User: What surface does this minibinder cover on its target, a bacterial TfoX C-terminal domain-containing protein?

Target sequence: MRDKSAHLGSCIEKETAMLNIGPTSRTWLAEVGIATVEDLRRAGVVTVWRMVKERQPKATLNLLWGLEGAATGRDWRAIDTARKAELKQAALRM

Starting binder sequence: MEVIERARAIIRAAERMVDFYLETKNRRAAINFLRFLIRQYRRLRAEARKLPPEEREEFRLLLEKILRIAERLLEAIENFEREEERRQ

Here is the predicted structure of the unmutated complex.
């Protein structure tokens, strides 16, 4: 997997790695081992947010929306109210 | 019950994350998750007295499972450390 166009893959990851997610949040994600959208999908958006929140009190529910959007390829603004409520409930339950 | 569901959610998350860290061998991230897991274990254990008697045995087993997952992760972290030392 890495052998094929590793340089291009790295560039693509930088350009499209995580929709909605800024540099600070990417640093926080790296601290819990999440570097790519694939990592995020494997770990689960709620789990990742909870892990980040435990380490970073400044993390907010906006990050949770951003992570959901990144995992599903959508702008976080497109996530409807019912889905946000589900995510919030799951995150608080953990 | 809410506490039981939280314990189950933690177990599901922990099983995924242990597998993830075993694959990636990211020691720092694995340690950060171990701290998270122990903190959740302590929070859950503090709530055991709120459970009806009929749910306490199931809850005890769930807490034991969380500790077993934590032990597995700790062993993995220690193996990462031994491998690092051999490379130096």
């Amino acid at each position: 997997m890495r052998d094929k166009s590793a340089h291009l893959g790295s560039c693509i990851e930088k350009e499209t790695a995580m929709l909605n997610i800024g540099p600070t949040s990417r640093t926080w994600l790296a601290e819990v081992g999440i570097a790519t959208v694939e990592d995020l999908r494997r770990a689960g958006v709620v789990t990742v947010w909870r892990m980040v929140k435990e380490r970073q009190p400044k993390a907010t529910l906006n990050l949770l929306w951003g992570l959901e959007g990144a995992a599903t390829g959508r702008d976080w603004r497109a996530i409807d109210t019912a889905r946000k409520a589900e995510l919030k409930q799951a995150a608080l339950r953990m | 019950m809410e506490v039981i569901e939280r314990a189950r959610a933690i177990i599901r998350a922990a099983e995924r994350m242990v597998d993830f860290y075993l694959e990636t061998k990211n020691r720092r991230a694995a340690i950060n998750f171990l701290r998270f897991l122990i903190r959740q274990y302590r929070r859950l254990r503090a709530e055991a007295r709120k459970l009806p008697p009929e749910e306490r045995e199931e809850f005890r087993l769930l807490l034991e499972k969380i500790l077993r997952i934590a032990e597995r992760l700790l062993e993995a972290i220690e193996n990462f450390e031994r491998e690092e030392e051999r490379r130096q």

Reply: It covers a mostly helical face. Target V32, I34, A43, T47 and M51 offer largely nonpolar surface, bordered by charged E31, D39, R42, R50, E54 and R55, with R93 and M94 at the chain's end. The binder lays its first two helices across this face. All structures and binding verdicts here come from computation, with interface scores standing in for experiments.

User: What does the binder mutation Y21H do?

Reply: It is inferior to the starting design by the score. Y21, in helix 1, hydrogen-bonds to the backbone of target V32, and with histidine the complex cannot be modelled confidently. The shorter side chain probably fails to reach that backbone.

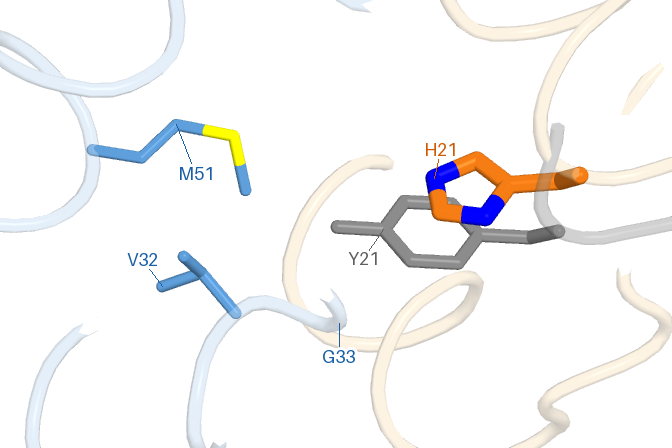
Y21H near target V32, G33 and M51, with the old side chain gray, the new one orange and target residues blue. In every panel, a dashed line is a polar contact in that particular model; some don't hold up in repeat predictions, and the text doesn't count them.

User: And A29K?

Reply: The score rates this variant far inferior. A29, in helix 2, rests against target V32. Lysine leaves the placement uncertain, plausibly because a long, charged side chain cannot fit where a methyl group sat.

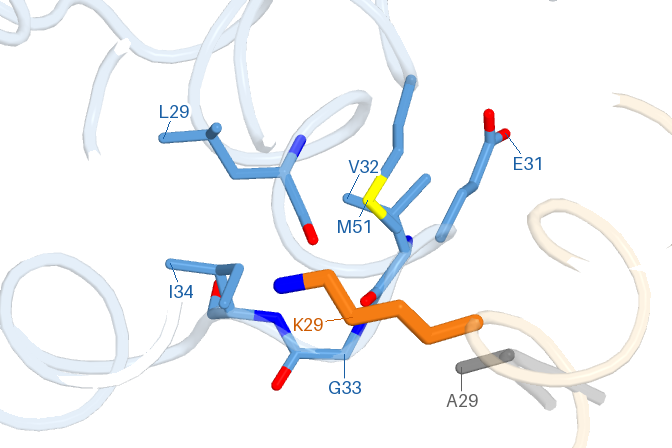
A29K laid onto the earlier design's pose, near target E31, V32, G33, I34 and M51.

User: How does R39N fare?

Reply: It is about level by the score, so it is not kept. The salt bridge from R39 in helix 2 to target E54 becomes a hydrogen bond from N39. A neutral polar partner seems sufficient here.

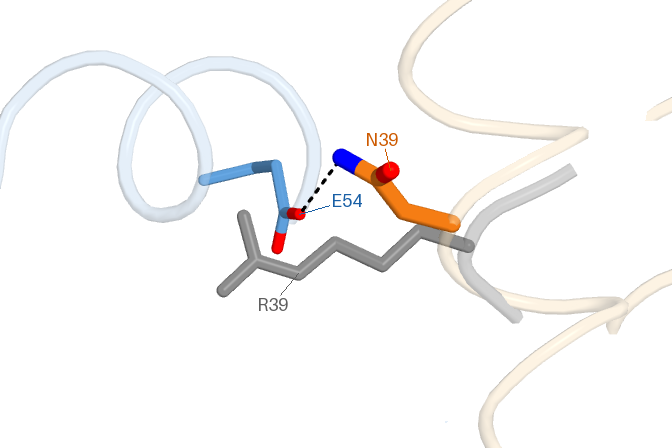
R39N beside target E54.

User: What about I10G?

Reply: By the score, it is far inferior. I10, in helix 1, lies against target M94, and the variant has no dependable binding arrangement. Glycine removes the nonpolar side chain and tends to destabilize helices, so either effect could be responsible.

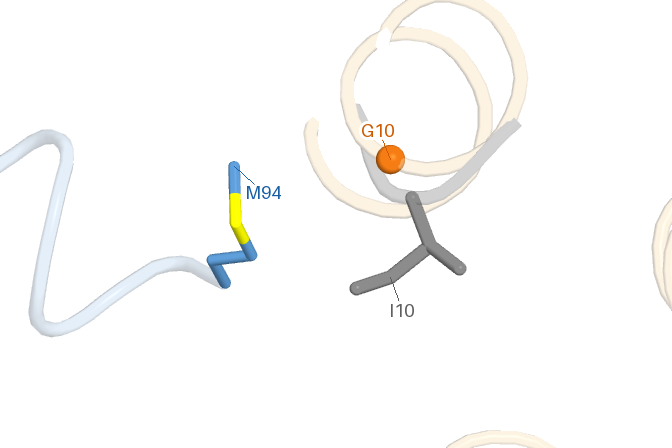
I10G laid onto the earlier design's pose, beside target M94.

User: What happens with N26S/F33L?

Reply: The pair comes out far inferior by the score. N26, in a binder loop, only grazes target G33, while F33 in helix 2 presses on target M51. The new complex is uncertain, and this variant alone cannot separate the mutations' effects.

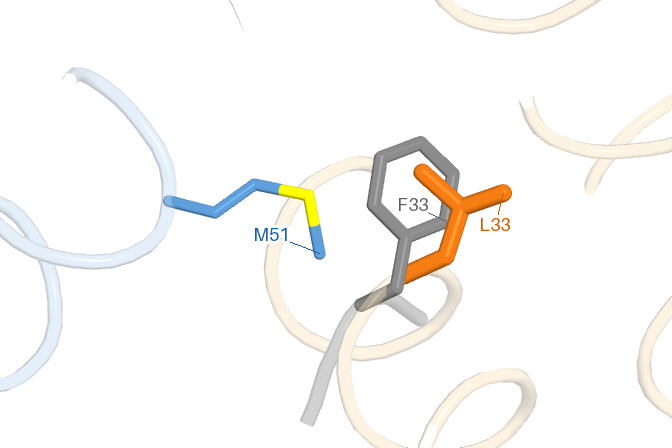
F33L beside target M51.

User: And F36Y?

Reply: That variant scores as inferior. F36, in helix 2, lies across target R50, M51 and E54, whose side chains all offer nonpolar carbon. Tyrosine yields no trustworthy model, perhaps because its added hydroxyl is poorly accommodated there.

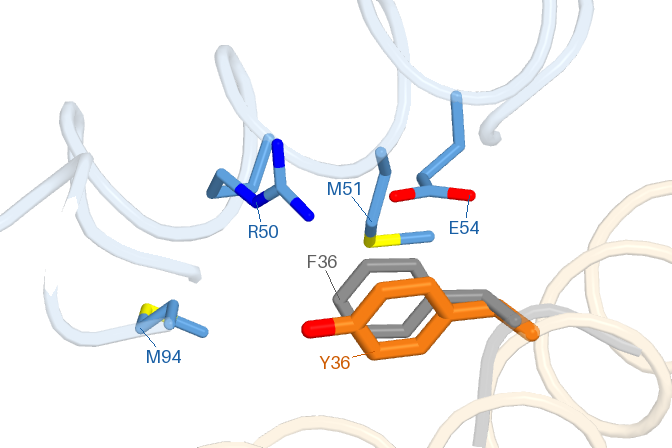
F36Y among target R50, M51, E54 and M94.

User: How does I10Y compare?

Reply: It is inferior to the starting design by the score. Isoleucine's contact with target M94 gives way to an unresolved placement. Since both glycine and tyrosine do worse, a medium-sized aliphatic side chain seems to suit this position.

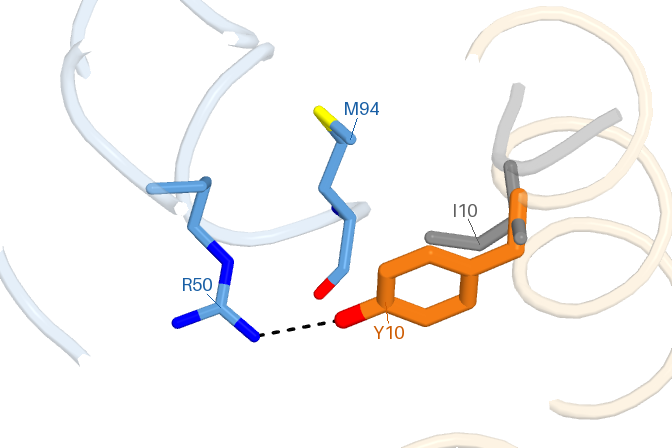
I10Y near target R50 and M94.

User: What of A13L/F36A?

Reply: The score puts it far below the start. A13, in helix 1, sits against target T47, where leucine may crowd, while alanine removes the ring covering target R50, M51 and E54. No reliable complex emerges, and either mutation could be the cause.

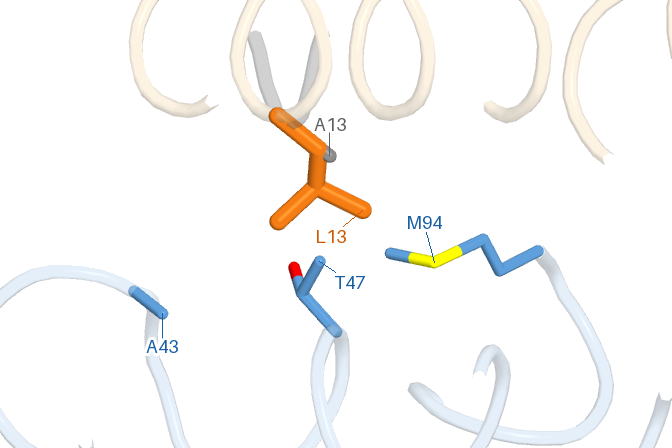
A13L laid onto the earlier design's pose, near target A43, T47 and M94.

User: And F36H?

Reply: This variant is far inferior by the score, and its position on the target is unclear. Histidine keeps a flat ring, but a smaller, more polar one, which probably matches target M51 and the stems of R50 and E54 poorly.

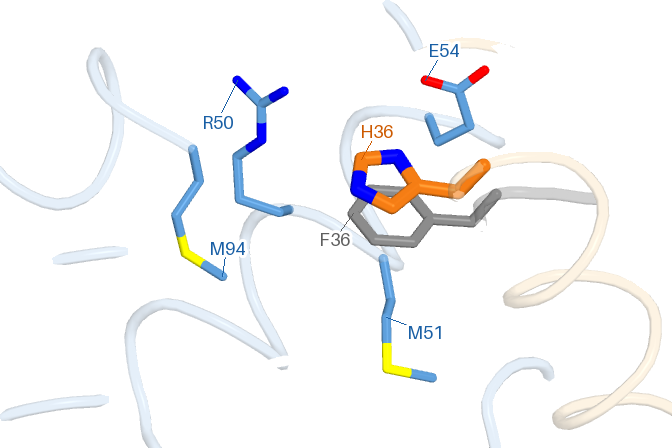
F36H among target R50, M51, E54 and M94.

User: What does F36S give?

Reply: It also scores as far inferior, with no credible docked structure. Small, polar serine cannot cover the same target patch. Taken with tyrosine and histidine, this suggests the site prefers a large, wholly nonpolar ring.

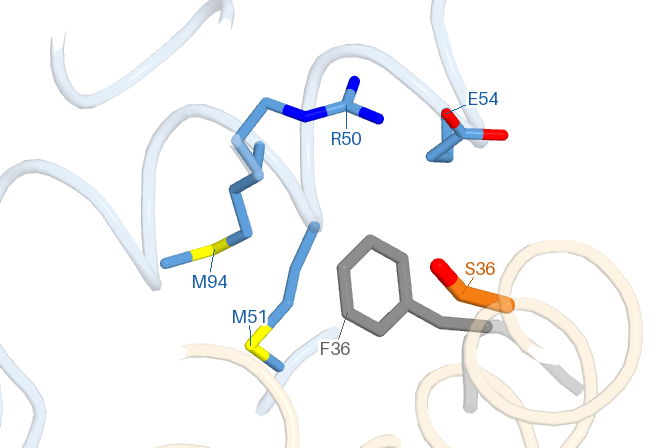
F36S laid onto the earlier design's pose, among target R50, M51, E54 and M94.

User: How about R28S?

Reply: By the score, the variant is inferior, and its placement is uncertain. R28, in helix 2, only brushes target E31, so direct contact explains little. Losing a positive charge near that glutamate may matter.

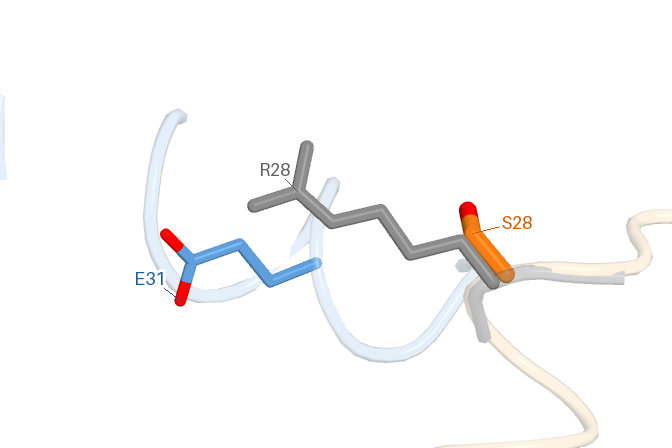
R28S beside target E31.

User: What does F33L do alone?

Reply: It is far inferior by the score. Leucine is still hydrophobic, yet no convincing complex forms, suggesting that target M51 favors the broad aromatic face of F33. This mutation is enough to account for the N26S/F33L result, though N26S remains untested alone.

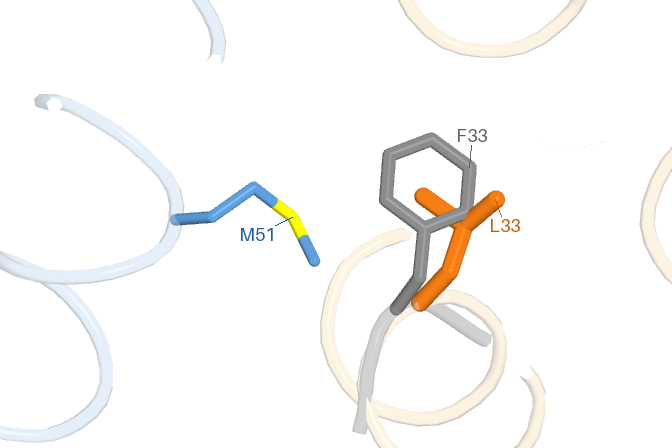
F33L beside target M51.

User: And N32H/F36L?

Reply: Together they rank far inferior by the score. N32, in helix 2, hydrogen-bonds to the target's E31 backbone and to R55, which it also lies against. Histidine changes that geometry while leucine removes the F36 ring. The model is too uncertain to show which matters more.

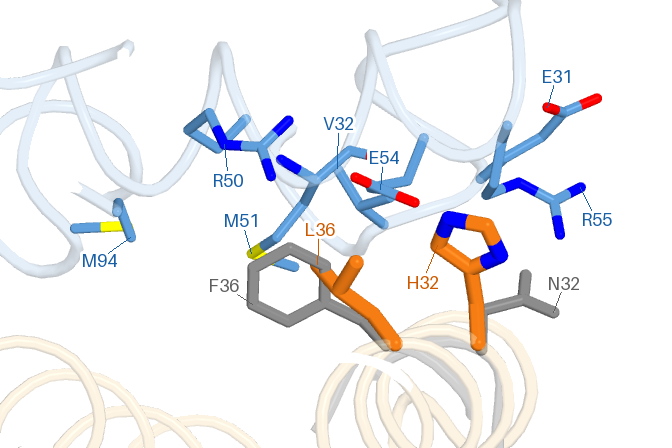
N32H/F36L laid onto the earlier design's pose, near target E31, V32, R50, M51, E54 and R55.

User: What about F20E/N32Y?

Reply: The score finds this variant far inferior. F20, in helix 1, covers target G33, I34, D39 and R42, so glutamate would bring negative charge near D39. Tyrosine, meanwhile, replaces the compact hydrogen-bonding amide of N32. The arrangement is unreliable, and neither mutation can be singled out.

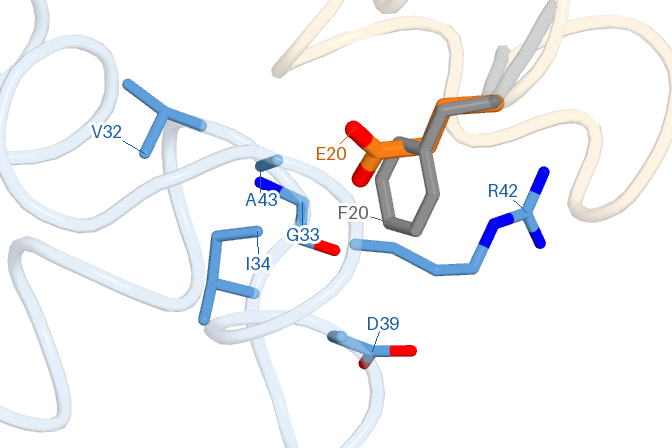
F20E laid onto the earlier design's pose, near target G33, I34, D39, R42 and A43.

User: How does A9E fare?

Reply: It is superior by the score and becomes the best design so far. A9, in helix 1, hardly reaches target M94, whereas E9 forms a salt bridge with target R93. The predicted gain probably comes from adding a complementary charge where alanine contributed little.

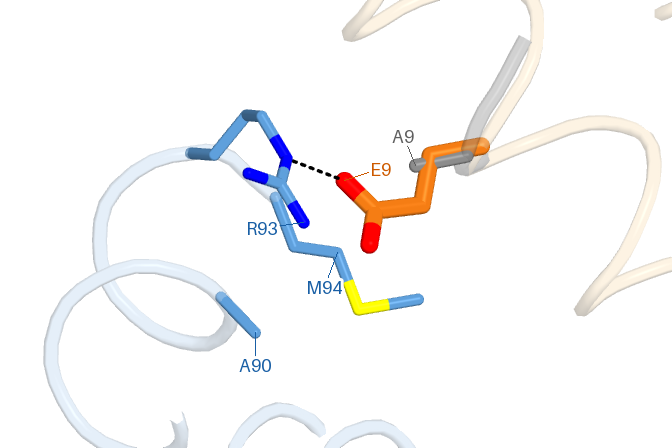
A9E near target A90, R93 and M94.

User: What if Q40E is added to that design?

Reply: The result is far inferior to the A9E design by the score. Q40, in helix 2, lightly touches target R50 and E54. Glutamate gives no dependable model, and repulsion from E54 may outweigh any attraction to R50.

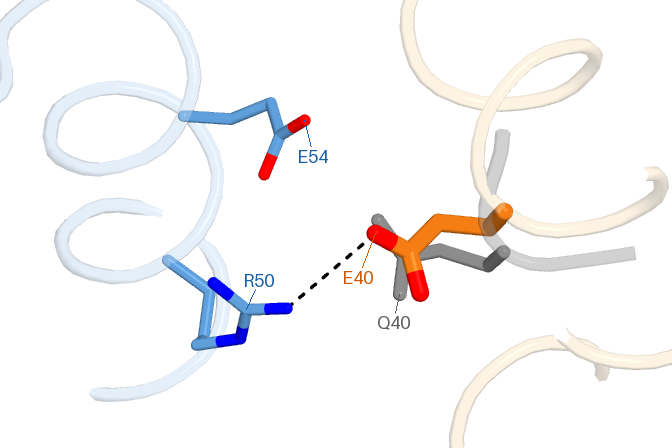
Q40E near target R50 and E54.

User: And F20Y on the A9E design?

Reply: It scores far inferior to the best design so far. F20 here rests on target G33, I34 and D39, while tyrosine leaves the complex ill-defined. The extra hydroxyl may not fit where the ring lies close against the target.

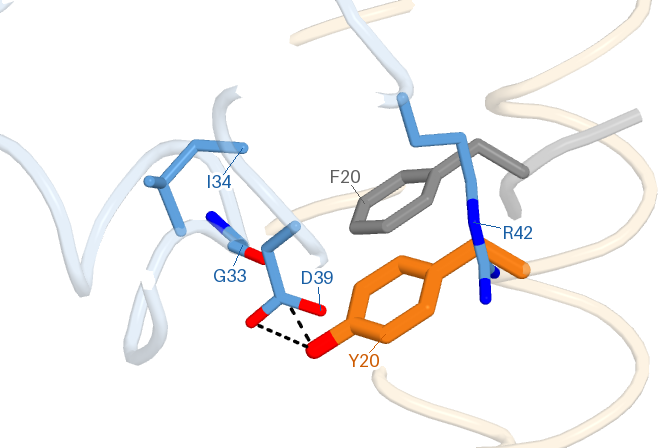
F20Y near target G33, I34, D39 and R42.

User: What does R16Q/M17S do to the A9E design?

Reply: By the score it is far superior, so both mutations join A9E in the best design so far. Both lie in helix 1. R16 hydrogen-bonds to the target's A43 backbone and to T47, whereas Q16 only skims target R41, R42, A43 and G44. M17 lies on target A43, T47 and M51, whereas S17 nestles against A43 and hydrogen-bonds to its backbone.

Elsewhere, binder F20 gains contact with target A43, Y21 with M51, and F36 with M94, while binder A13 leaves target T47. Shorter side chains may let the aromatic rings settle more fully, and removing arginine may ease repulsion from target R41 and R42. Neither mutation is tested alone, so the credit belongs to the pair.

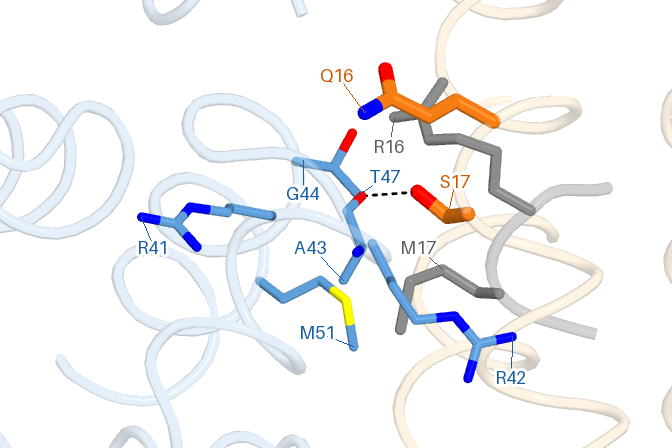
R16Q/M17S near target R41, R42, A43, G44, T47 and M51.

User: How does F20Y fare on this new background?

Reply: Against the best design so far, it is far inferior by the score. F20 covers target G33, I34, D39, R42 and A43. Y20 hydrogen-bonds to D39 and still touches D39 and R42, but leaves the others, and the binder shifts. Binder S17 and Y21 lose their hydrogen bonds to the target backbone, and binder M1 loses contact with target R93. The hydroxyl's new bond apparently cannot repay the disturbed fit.

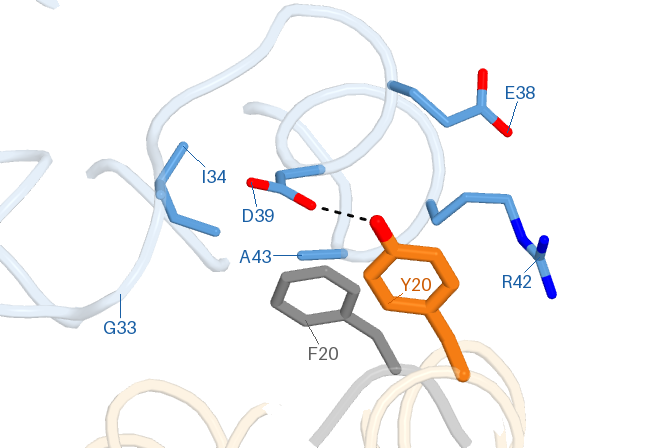
F20Y near target G33, I34, E38, D39, R42 and A43.

User: Which design is best overall?

Reply: The one carrying A9E/R16Q/M17S, which is far superior to the start by the score and has a confidently predicted interface.

Final binder sequence: MEVIERAREIIRAAEQSVDFYLETKNRRAAINFLRFLIRQYRRLRAEARKLPPEEREEFRLLLEKILRIAERLLEAIENFEREEERRQ

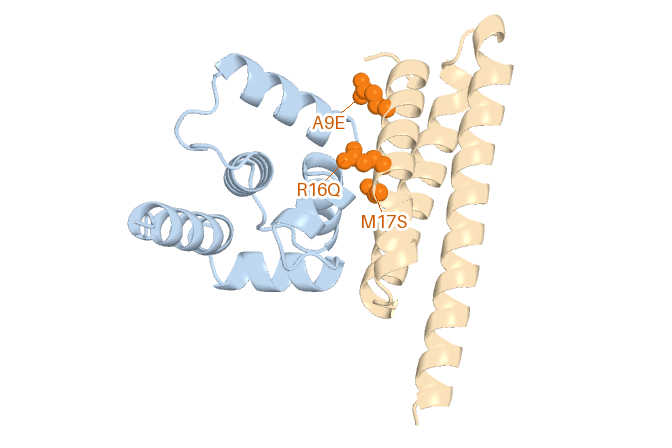
The final complex, with the target pale blue, the binder pale orange and side chains that differ from the start as orange spheres.

User: So what does this target want from a binder?

Reply: The predictions favor an aromatic center, with phenylalanine at binder 20 over target G33, I34 and A43, at 33 against M51, and at 36 across R50, M51 and E54. They also favor tyrosine at binder 21, reaching the target's V32 backbone, a small alanine at 29 against V32, and isoleucine at 10.

Around that center, they favor glutamate at binder 9 for target R93, and the pairing of glutamine at 16 with serine at 17 beside target A43. Binder N32 holds hydrogen bonds to target E31 and R55, though it is never changed alone. In the final model, binder E23 pairs with target R42, R28 with E31, and R39 and R43 with E54, although asparagine serves about as well at 39.

On the binder, the predictions argue against shrinking the central rings or making them more polar, even by a hydroxyl. They also disfavor lysine at 29, glycine or tyrosine at 10, serine at 28, and glutamate at 40, close to the target's own E54.